A glutamine at the end of a helix stands out in this binding site, touched by several binder residues at once. It belongs to the target, a winged helix-turn-helix transcriptional regulator from Pseudomonadota, and the starting design is an 81-residue minibinder.

Target: MSDSKICEYLDDIRTINVFDQQCAGHMLINHIADKWTLLVIFSLCQGVKRHSQIMAQIQGISPKMLTQTLRKLEAAGLVSREAFAEVPPRVEYRLTEIGESLASPLASLCSWAEDNYSTIKAMWDSHVPAENVA

Starting design: SKKMTAEEIVKRIEKIYGKKDRELTEKIARKAAKRMSDEELDELFDYLEKAVEEGRPPSYGTGLMTLLQAAQGIPFVLANN

In silico complex, binder last:
């Protein structure tokens, strides 16, 4: 068996249907398929960070969106939040053990994206819609 | 020349984590070997290996993602910096 964790996962989830919105597999994919969710996970792969450090790495994210994304990830058990009783209070975020377990499949996805981006971008650029002149 | 090879990077990763997803490790190691100086690689592995000695290494997945990000030129940022 080349990867015993894959076999255990398949045995545990054989009733999971990713196309069924009530299924745990669909709900899990929904938590991690969002752009901001993935970028926050990528940022925290480096280690513990404060809110401002995460926001500085993720171009285009608003403070409100980052806060919402972190709350979603914390509720999903993928991110841990720790507040230190200082003045002013210091809050730090890190991946949980389960959150860290996503890092290798995500590294594979990032590597695939890098390998294929120039090909896909050429196709995207050839289909850029005309600007709407009204 | 004496530049660190992808095979040497794979061996260093496997020494820290054991064999995991060998194919993924090799793919990212090739990117790192092509793009990173030996100094950059040694600094990264010194960090990872010290974390092992202290009993709190990053996981295989986070260690590998950190290597990929370094190969992409992404700055390394921690809360204590």

That glutamine is the target's Gln46, which meets Gln69 in the binder's fourth helix and residues 75 to 77 in its tail. The fourth helix also lies against target Phe42, Cys45 and the stretch from Glu100 to Cys110. From the second helix, binder Lys27, Lys31 and Arg35 form salt bridges with the acidic target pair Glu114 and Asp115.

All structures and binding changes described here are a computer model's predictions, not experimental observations. Every substitution is in the binder, and each variant is built on the current lead, the best design up to that point.

## Variant 1: Pro58 and Thr62

Where P58T/T62A is made, the binder's predicted affinity climbs. In the fourth helix, Thr62 lies against target Cys45, Glu100 and Ala103, whereas the smaller Ala62 touches only Cys45. In the preceding loop, Pro58 has no steady contact, and Thr58 just grazes target Glu100. Less bulk may let the helix settle, and replacing proline frees a backbone NH, but neither effect is isolated. Both substitutions are carried forward.

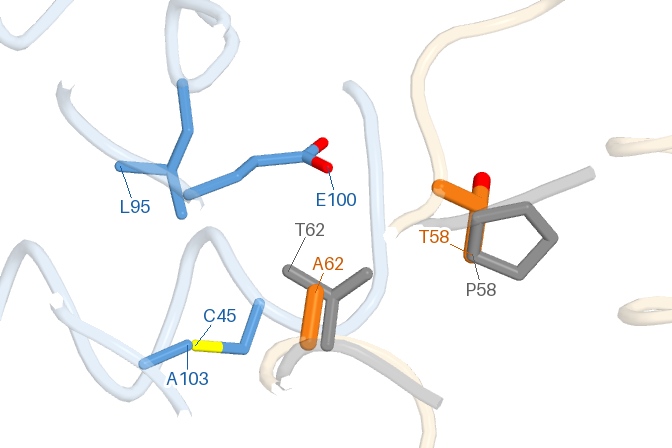
T62A and P58T near target Cys45, Glu100 and Ala103, with old side chains gray, new ones orange and target residues blue. Here and below, any dashes link polar atoms that lie close in one sampled model; the discussion ignores those that don't recur across predictions.

## Variant 2: Ile28 and Tyr47

For I28F/Y47H, the computed verdict is weaker binding than the current lead. Phe28, in the second helix, packs against target Ala107 and Ser111, which isoleucine only brushes. In the third helix, however, the shorter His47 loses the tyrosine's hydrogen bond to the backbone of target Gln46. The added packing may not repay that loss, and the pair is dropped.

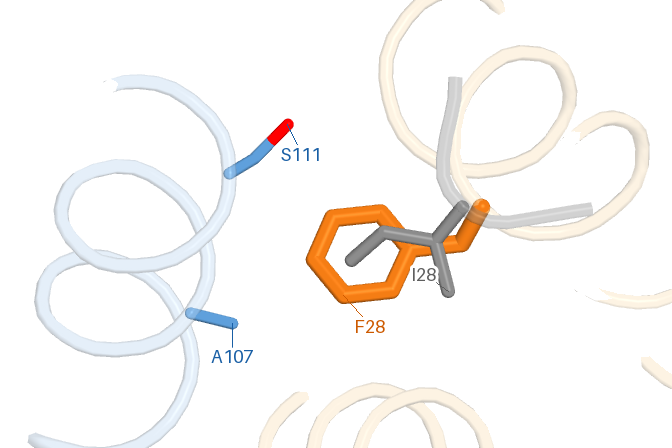
I28F beside target Ala107 and Ser111.

## Variant 3: Arg56

Against the current lead, R56Y is predicted to give a better binder. Arg56, in the loop before the fourth helix, has no steady partner. Tyr56 hydrogen-bonds to the backbones of target Leu44 and Leu95 and packs among Gly47, Val48, Arg94, Leu95 and Glu100. Tyrosine seems suited to this niche because its rigid ring fills the space while its hydroxyl reaches main-chain groups.

The neighbours engage too: binder Pro57 now rests on target Gln46 and Gly47, and the backbone of binder Thr58 bonds to target Glu100. R56Y joins the lead.

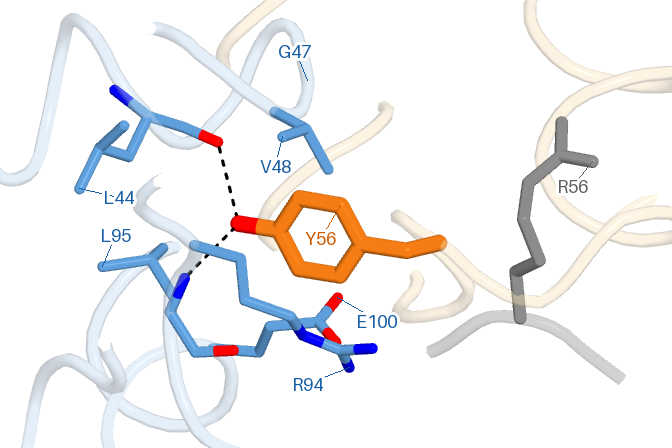
R56Y among target Leu44, Gly47, Val48, Arg94, Leu95 and Glu100.

## Variant 4: Ala79

With A79Q, predicted affinity is roughly preserved. Ala79, in the tail, packs on target Val48, Lys49 and Glu92 and makes backbone hydrogen bonds to Val48, Arg50 and Gln53. Gln79 holds none of these, and binder Val77 and Leu78 also lose contacts. So little effect from so much loss suggests that the tail's end contributes modestly. The lead keeps alanine.

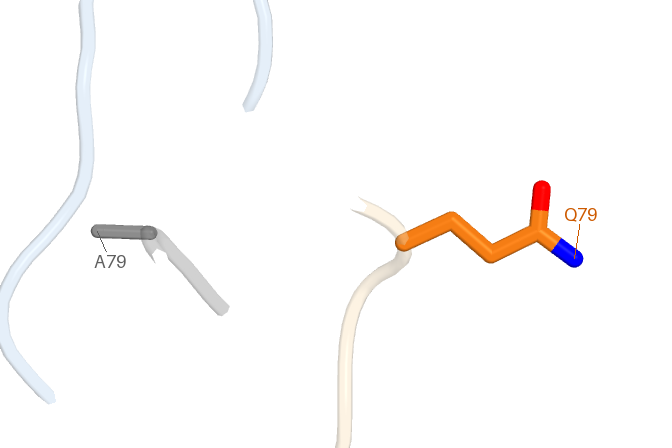
A79Q with the old binder laid onto the new pose, where no target residue is near enough to be drawn.

## Variant 5: Phe76

The modelled binding of F76V is about level with the current lead. Valine packs against target Gln46 just as phenylalanine does, so this tail position appears not to need an aromatic ring. The substitution is not adopted.

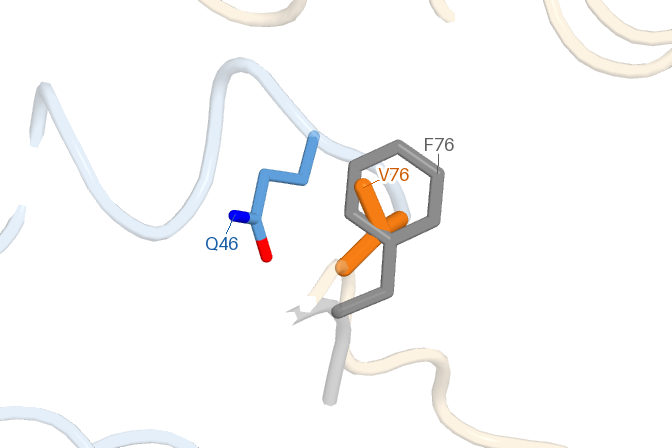
F76V next to target Gln46.

## Variant 6: Ile74

Compared with the current lead, I74M is expected to make a poorer binder. Ile74, near the start of the tail, only skims target Gln46 and Gln57. Methionine packs on Gln57, but binder Val77 loses its backbone bond to target Gln46 and its packing on Lys49. The branched isoleucine may help position the tail, and it stays.

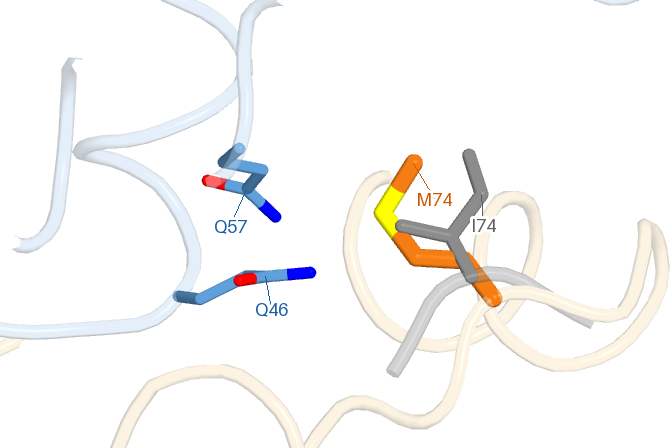
I74M near target Gln46 and Gln57.

## Variant 7: Leu24, Pro57, Ser59 and Leu78

Where L24M/P57T/S59R/L78P is made, predicted affinity falls steeply. Met24 retains leucine's contact with target Ser108, while Pro78 gives up packing on Gly47. Thr57 only grazes the target's Gln46 and Gly47, where proline sits firmly. Arg59 reaches target Glu97 but lacks serine's side-chain hydrogen bond to Glu100. Binder Tyr56 also loses part of its hold, pointing to a disturbed loop, though no single substitution can be blamed. None is kept.

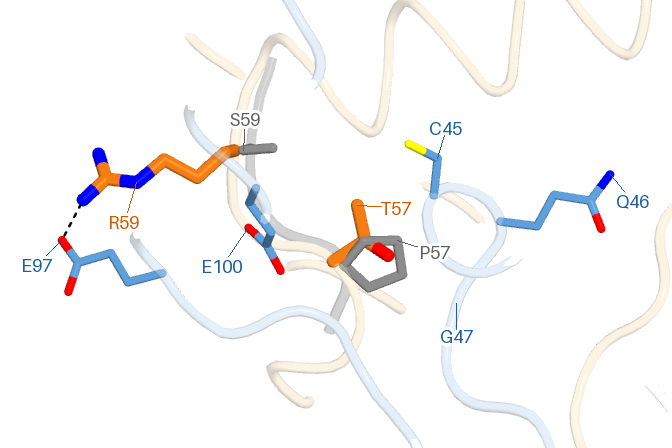
P57T and S59R near target Gln46, Gly47, Glu97 and Glu100.

## Variant 8: Pro57 and Gln69

For P57I/Q69M, the model calls binding far weaker than the current lead's. Ile57 still packs on target Gln46 and Gly47. Met69 replaces glutamine's hydrogen bonds to target Gln46 and the Phe42 backbone with packing on the same residues. Meanwhile binder Tyr56 loses its bond to target Leu44 and its packing on Gly47 and Arg94. Proline's rigidity may be what aims the adjacent tyrosine, although this pair cannot prove it. The lead is unchanged.

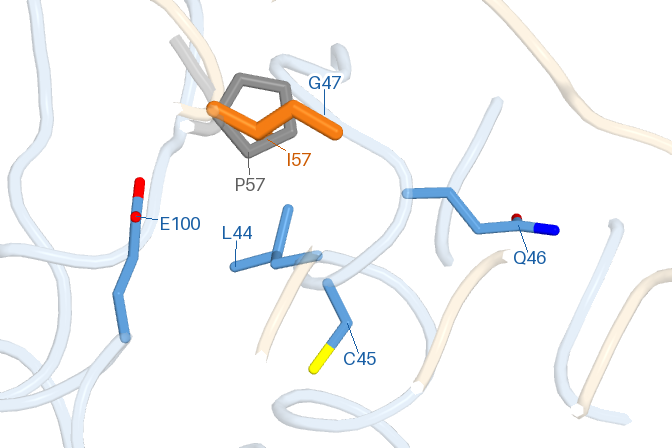
P57I with target Leu44, Cys45, Gln46, Gly47 and Glu100.

## Variant 9: Leu24, Lys27, Ala62 and Val77

Against the current lead, L24F/K27R/A62I/V77T is predicted to leave a much poorer binder. Phe24 adds contact with target Ala107, and Ile62 with Glu100 and Ala103. Yet Arg27 fails to keep lysine's salt bridge to target Asp115, Thr77 loses valine's hold on Gln46, Lys49 and Gln53, and binder Tyr56 slips off target Leu95 and Glu100. Bulk at 62 may crowd the tyrosine, one of several possible causes. The set is discarded.

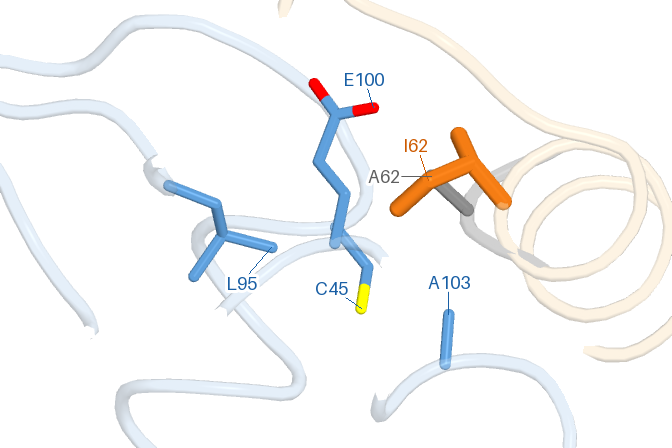
A62I amid target Cys45, Leu95, Glu100 and Ala103.

## Variant 10: Ile74

With I74F, the binder's computed affinity slips. Phenylalanine lacks even isoleucine's light touch on target Gln46 and Gln57, and binder Ala79 loses its contacts with target Gln53 and Glu92. As with methionine, the effects appear farther along the tail, consistent with a shaping role for Ile74, which remains.

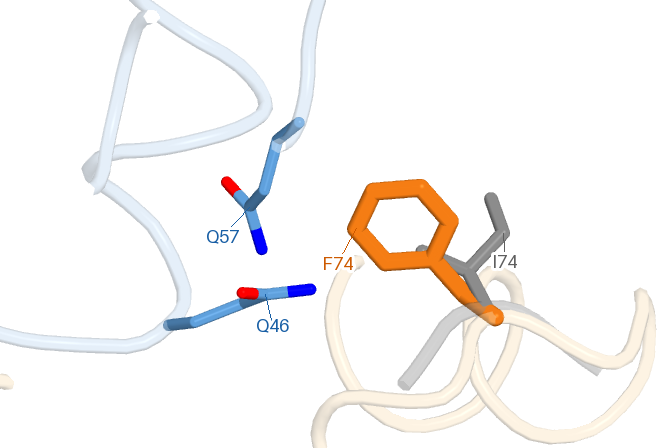
I74F shown with target Gln46 and Gln57.

## Variant 11: Tyr56, Pro57, Tyr60 and Ala62

The predicted binding of Y56R/P57S/Y60F/A62V is weakened relative to the current lead. Arg56 and Ser57 merely brush target Glu100, abandoning the contacts of tyrosine and proline. Phe60 loosens the packing on target Ser104, and Val62 shifts from Cys45 to Glu100 and Ala103. Binder Thr58 and Ser59 lose their hydrogen bonds to target Glu100 as well. The loop seems to disengage as a unit, and the variant is set aside.

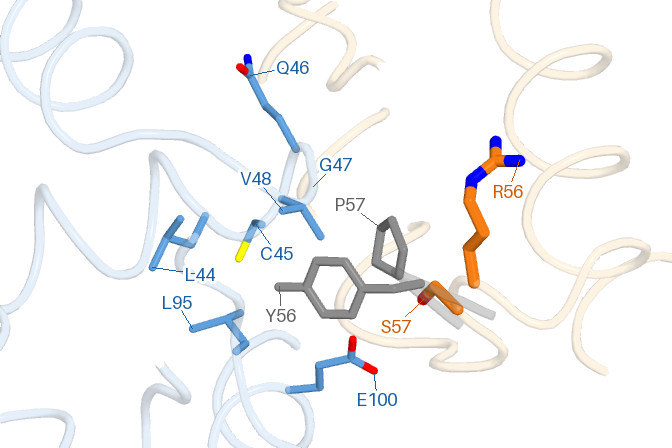
Y56R and P57S near target Leu44, Gln46, Gly47, Leu95 and Glu100.

## Variant 12: Tyr47, Gly55, Val77 and Ala79

Next to the current lead, Y47N/G55D/V77L/A79R is expected to bind less well. In the loop, Asp55 gains a backbone hydrogen bond to target Arg94, which glycine hardly touches. Asn47 loses tyrosine's bond to the target's Gln46 backbone, and neither Leu77 nor Arg79 holds the target steadily. Since A79Q loosens the tail at little predicted cost, the loss at 47 may matter here. Nothing is carried forward.

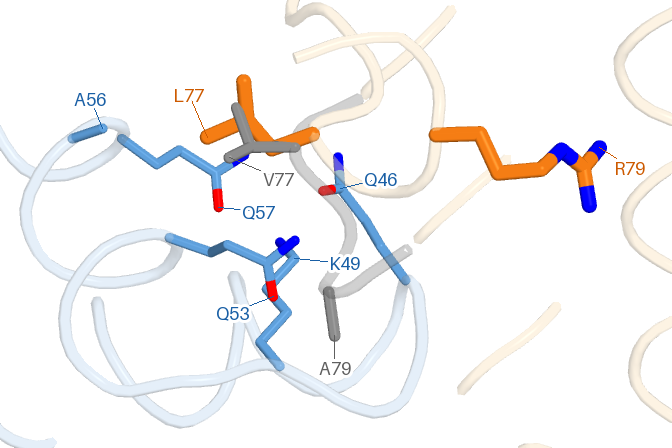
A79R and V77L, the old binder laid onto the new pose, with target Gln46, Lys49, Gln53 and Gln57.

## Variant 13: Leu24, Tyr56, Ala62 and Ala79

Where L24N/Y56K/A62I/A79S is made, modelled affinity drops sharply. Asn24 adds a hydrogen bond to the backbone of target Ser104, and Ile62 adds packing on Glu100, but Lys56 and Ser79 lose all steady contact. Several binder residues gather on target Ala107, while binder Lys27 loses its salt bridge and Tyr47 its hydrogen bond. The binder appears to shift, with new contacts a poor exchange for Tyr56. The lead stands.

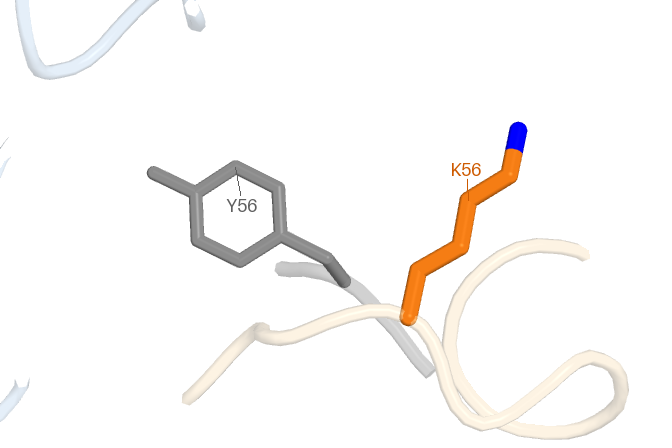
Y56K with the old binder laid onto the new pose and no target residue close enough to show.

## Variant 14: Lys27, Gly61, Leu68 and Phe76

For K27P/G61V/L68N/F76W, the computed verdict is far weaker binding, and the model cannot place the binder reliably. New contacts are therefore unknown. Chemically, Pro27 removes the charge that pairs with target Asp115 and may disrupt the second helix. Val61 adds bulk close to target Ala103 and Ser104, Asn68 makes a nonpolar contact with Cys110 polar, and Trp76 enlarges the group beside Gln46. All four are dropped.

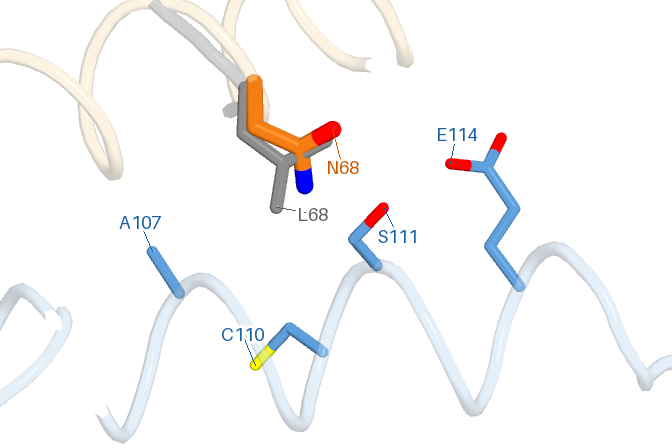
L68N, the variant laid onto the earlier design's pose, with target Ala107, Cys110, Ser111 and Glu114.

## Variant 15: Ala62

Against the current lead, A62K is predicted to yield a far poorer binder. Lysine keeps alanine's contact with target Cys45 and even forms a salt bridge with Glu100. However, binder Tyr56 loses its hydrogen bonds to both target backbone partners, Leu44 and Leu95. The long side chain probably intrudes on the tyrosine's niche, a cost that an ion pair cannot cover. Ala62 stays.

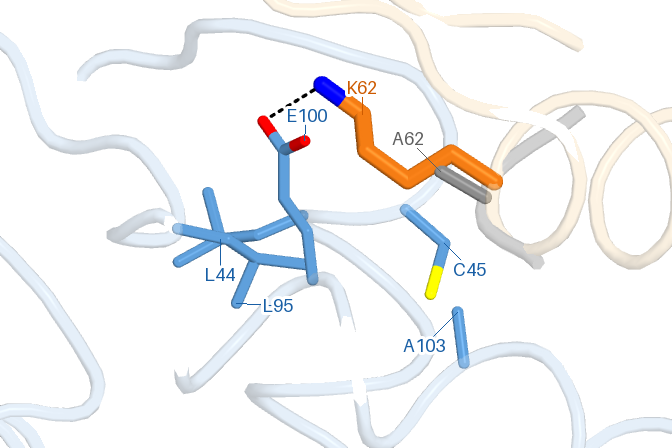
A62K among target Leu44, Cys45, Leu95, Glu100 and Ala103.

## Variant 16: Thr58

With T58S, predicted affinity holds about steady. Both residues bond to target Glu100 through their backbone, so threonine's methyl group seems dispensable. Elsewhere, binder Gln72 gains a bond to target Glu114 and binder Ala79 leaves Glu92. The lead retains threonine.

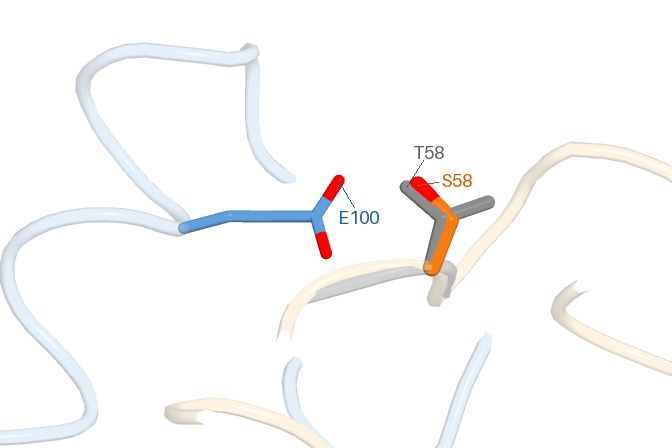
T58S beside target Glu100.

## Variant 17: Tyr47 and Tyr56

The modelled binding of Y47F/Y56R is greatly weakened relative to the current lead. Without a hydroxyl, Phe47 cannot bond to the backbone of target Gln46. Arg56 just grazes target Val48, and binder Pro57 and Thr58 lose their contacts. This undoes the predicted gain from R56Y, and the missing hydroxyl at 47 may deepen the loss. Both tyrosines are retained.

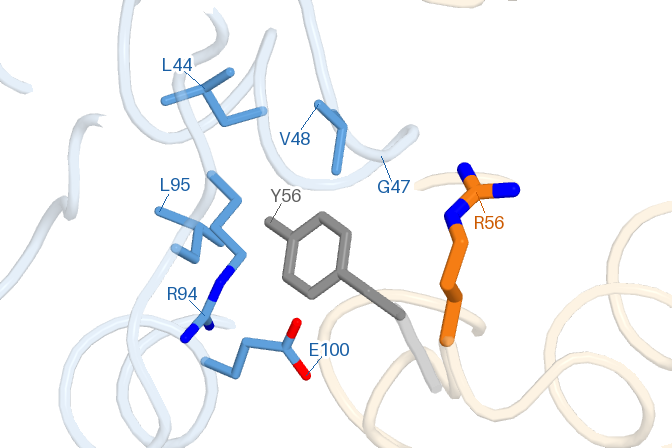
Y56R with target Leu44, Gly47, Val48, Arg94, Leu95 and Glu100.

## Variant 18: Leu24, Ser59, Tyr60 and Gln72

Compared with the current lead, L24Y/S59V/Y60W/Q72E is expected to bind far more poorly, and no trustworthy arrangement of the complex emerges. Any explanation is tentative. Tyr24 and Trp60 bring larger rings to sites facing target Ser108 and Ser104, Val59 removes the hydroxyl that bonds to Glu100, and Glu72 puts a negative charge near Glu114. None is adopted.

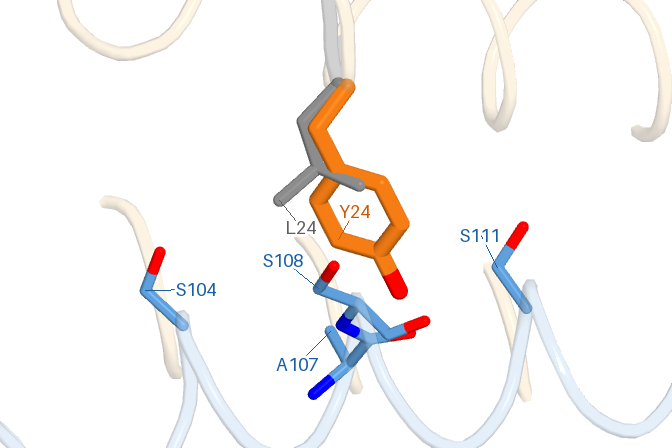
L24Y, the variant laid onto the earlier design's pose, with target Ser104, Ala107, Ser108 and Ser111.

## Variant 19: Leu68, Gln69, Phe76 and Ala79

Where L68F/Q69M/F76L/A79L is made, predicted affinity rises. In the fourth helix, Phe68 extends leucine's contact with target Cys110 to Ser111 and Glu114, and Met69 again trades hydrogen bonds for packing on Phe42 and Gln46. In the tail, Leu76 stays on target Gln46, while Leu79 packs on Val48, Lys49, Arg50 and Glu92, keeping the backbone bond to Arg50 but not those to Val48 and Gln53. Binder Gln72 also bonds to target Glu114.

Broader nonpolar coverage plausibly explains the gain, though the credit cannot be divided. Methionine is evidently acceptable at 69 in this setting, which throws suspicion on P57I in variant 8. All four substitutions are carried forward.

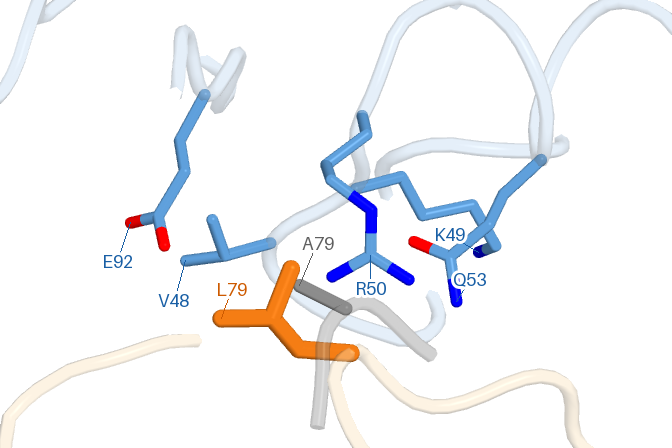
A79L with target Val48, Lys49, Arg50, Gln53 and Glu92.

## What the target asks of a binder

The best design overall is variant 19, which differs from the start by R56Y/P58T/T62A/L68F/Q69M/F76L/A79L. It is predicted to bind far better than the starting design, with a confidently modelled interface.

Final design: SKKMTAEEIVKRIEKIYGKKDRELTEKIARKAAKRMSDEELDELFDYLEKAVEEGYPTSYGAGLMTLFMAAQGIPLVLLNN

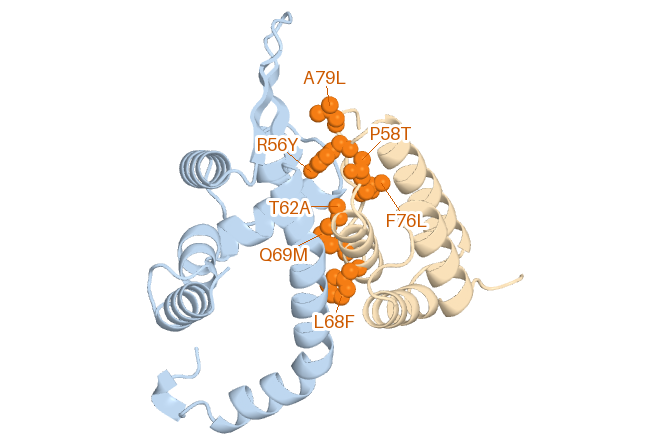
The whole final complex, target pale blue and binder pale orange, with side chains that differ from the start as orange spheres.

Above all, the predictions favor tyrosine at binder position 56, bridging the backbones of target Leu44 and Leu95. They favor surroundings that appear to support it: proline at 57, threonine or serine at 58, serine at 59 for target Glu100, and a small alanine at 62. Binder Tyr47, bonded to the target's Gln46 backbone, also looks worth keeping, although it is never changed alone.

Along the fourth helix, the favored design lays nonpolar Met65, Phe68 and Met69 over target Phe42, Cys45, Gln46, Ala107 and Cys110. Its second helix presents basic residues at 27, 31 and 35 to target Glu114 and Asp115. In the tail, the predictions prefer isoleucine at 74, accept several hydrophobic residues at 76, and allow some latitude at 79.

They disfavor a long side chain at 62, replacement of Tyr56 or Pro57, and methionine or phenylalanine at 74. A new contact, even a salt bridge, is not expected to pay if it unseats the tyrosine at 56.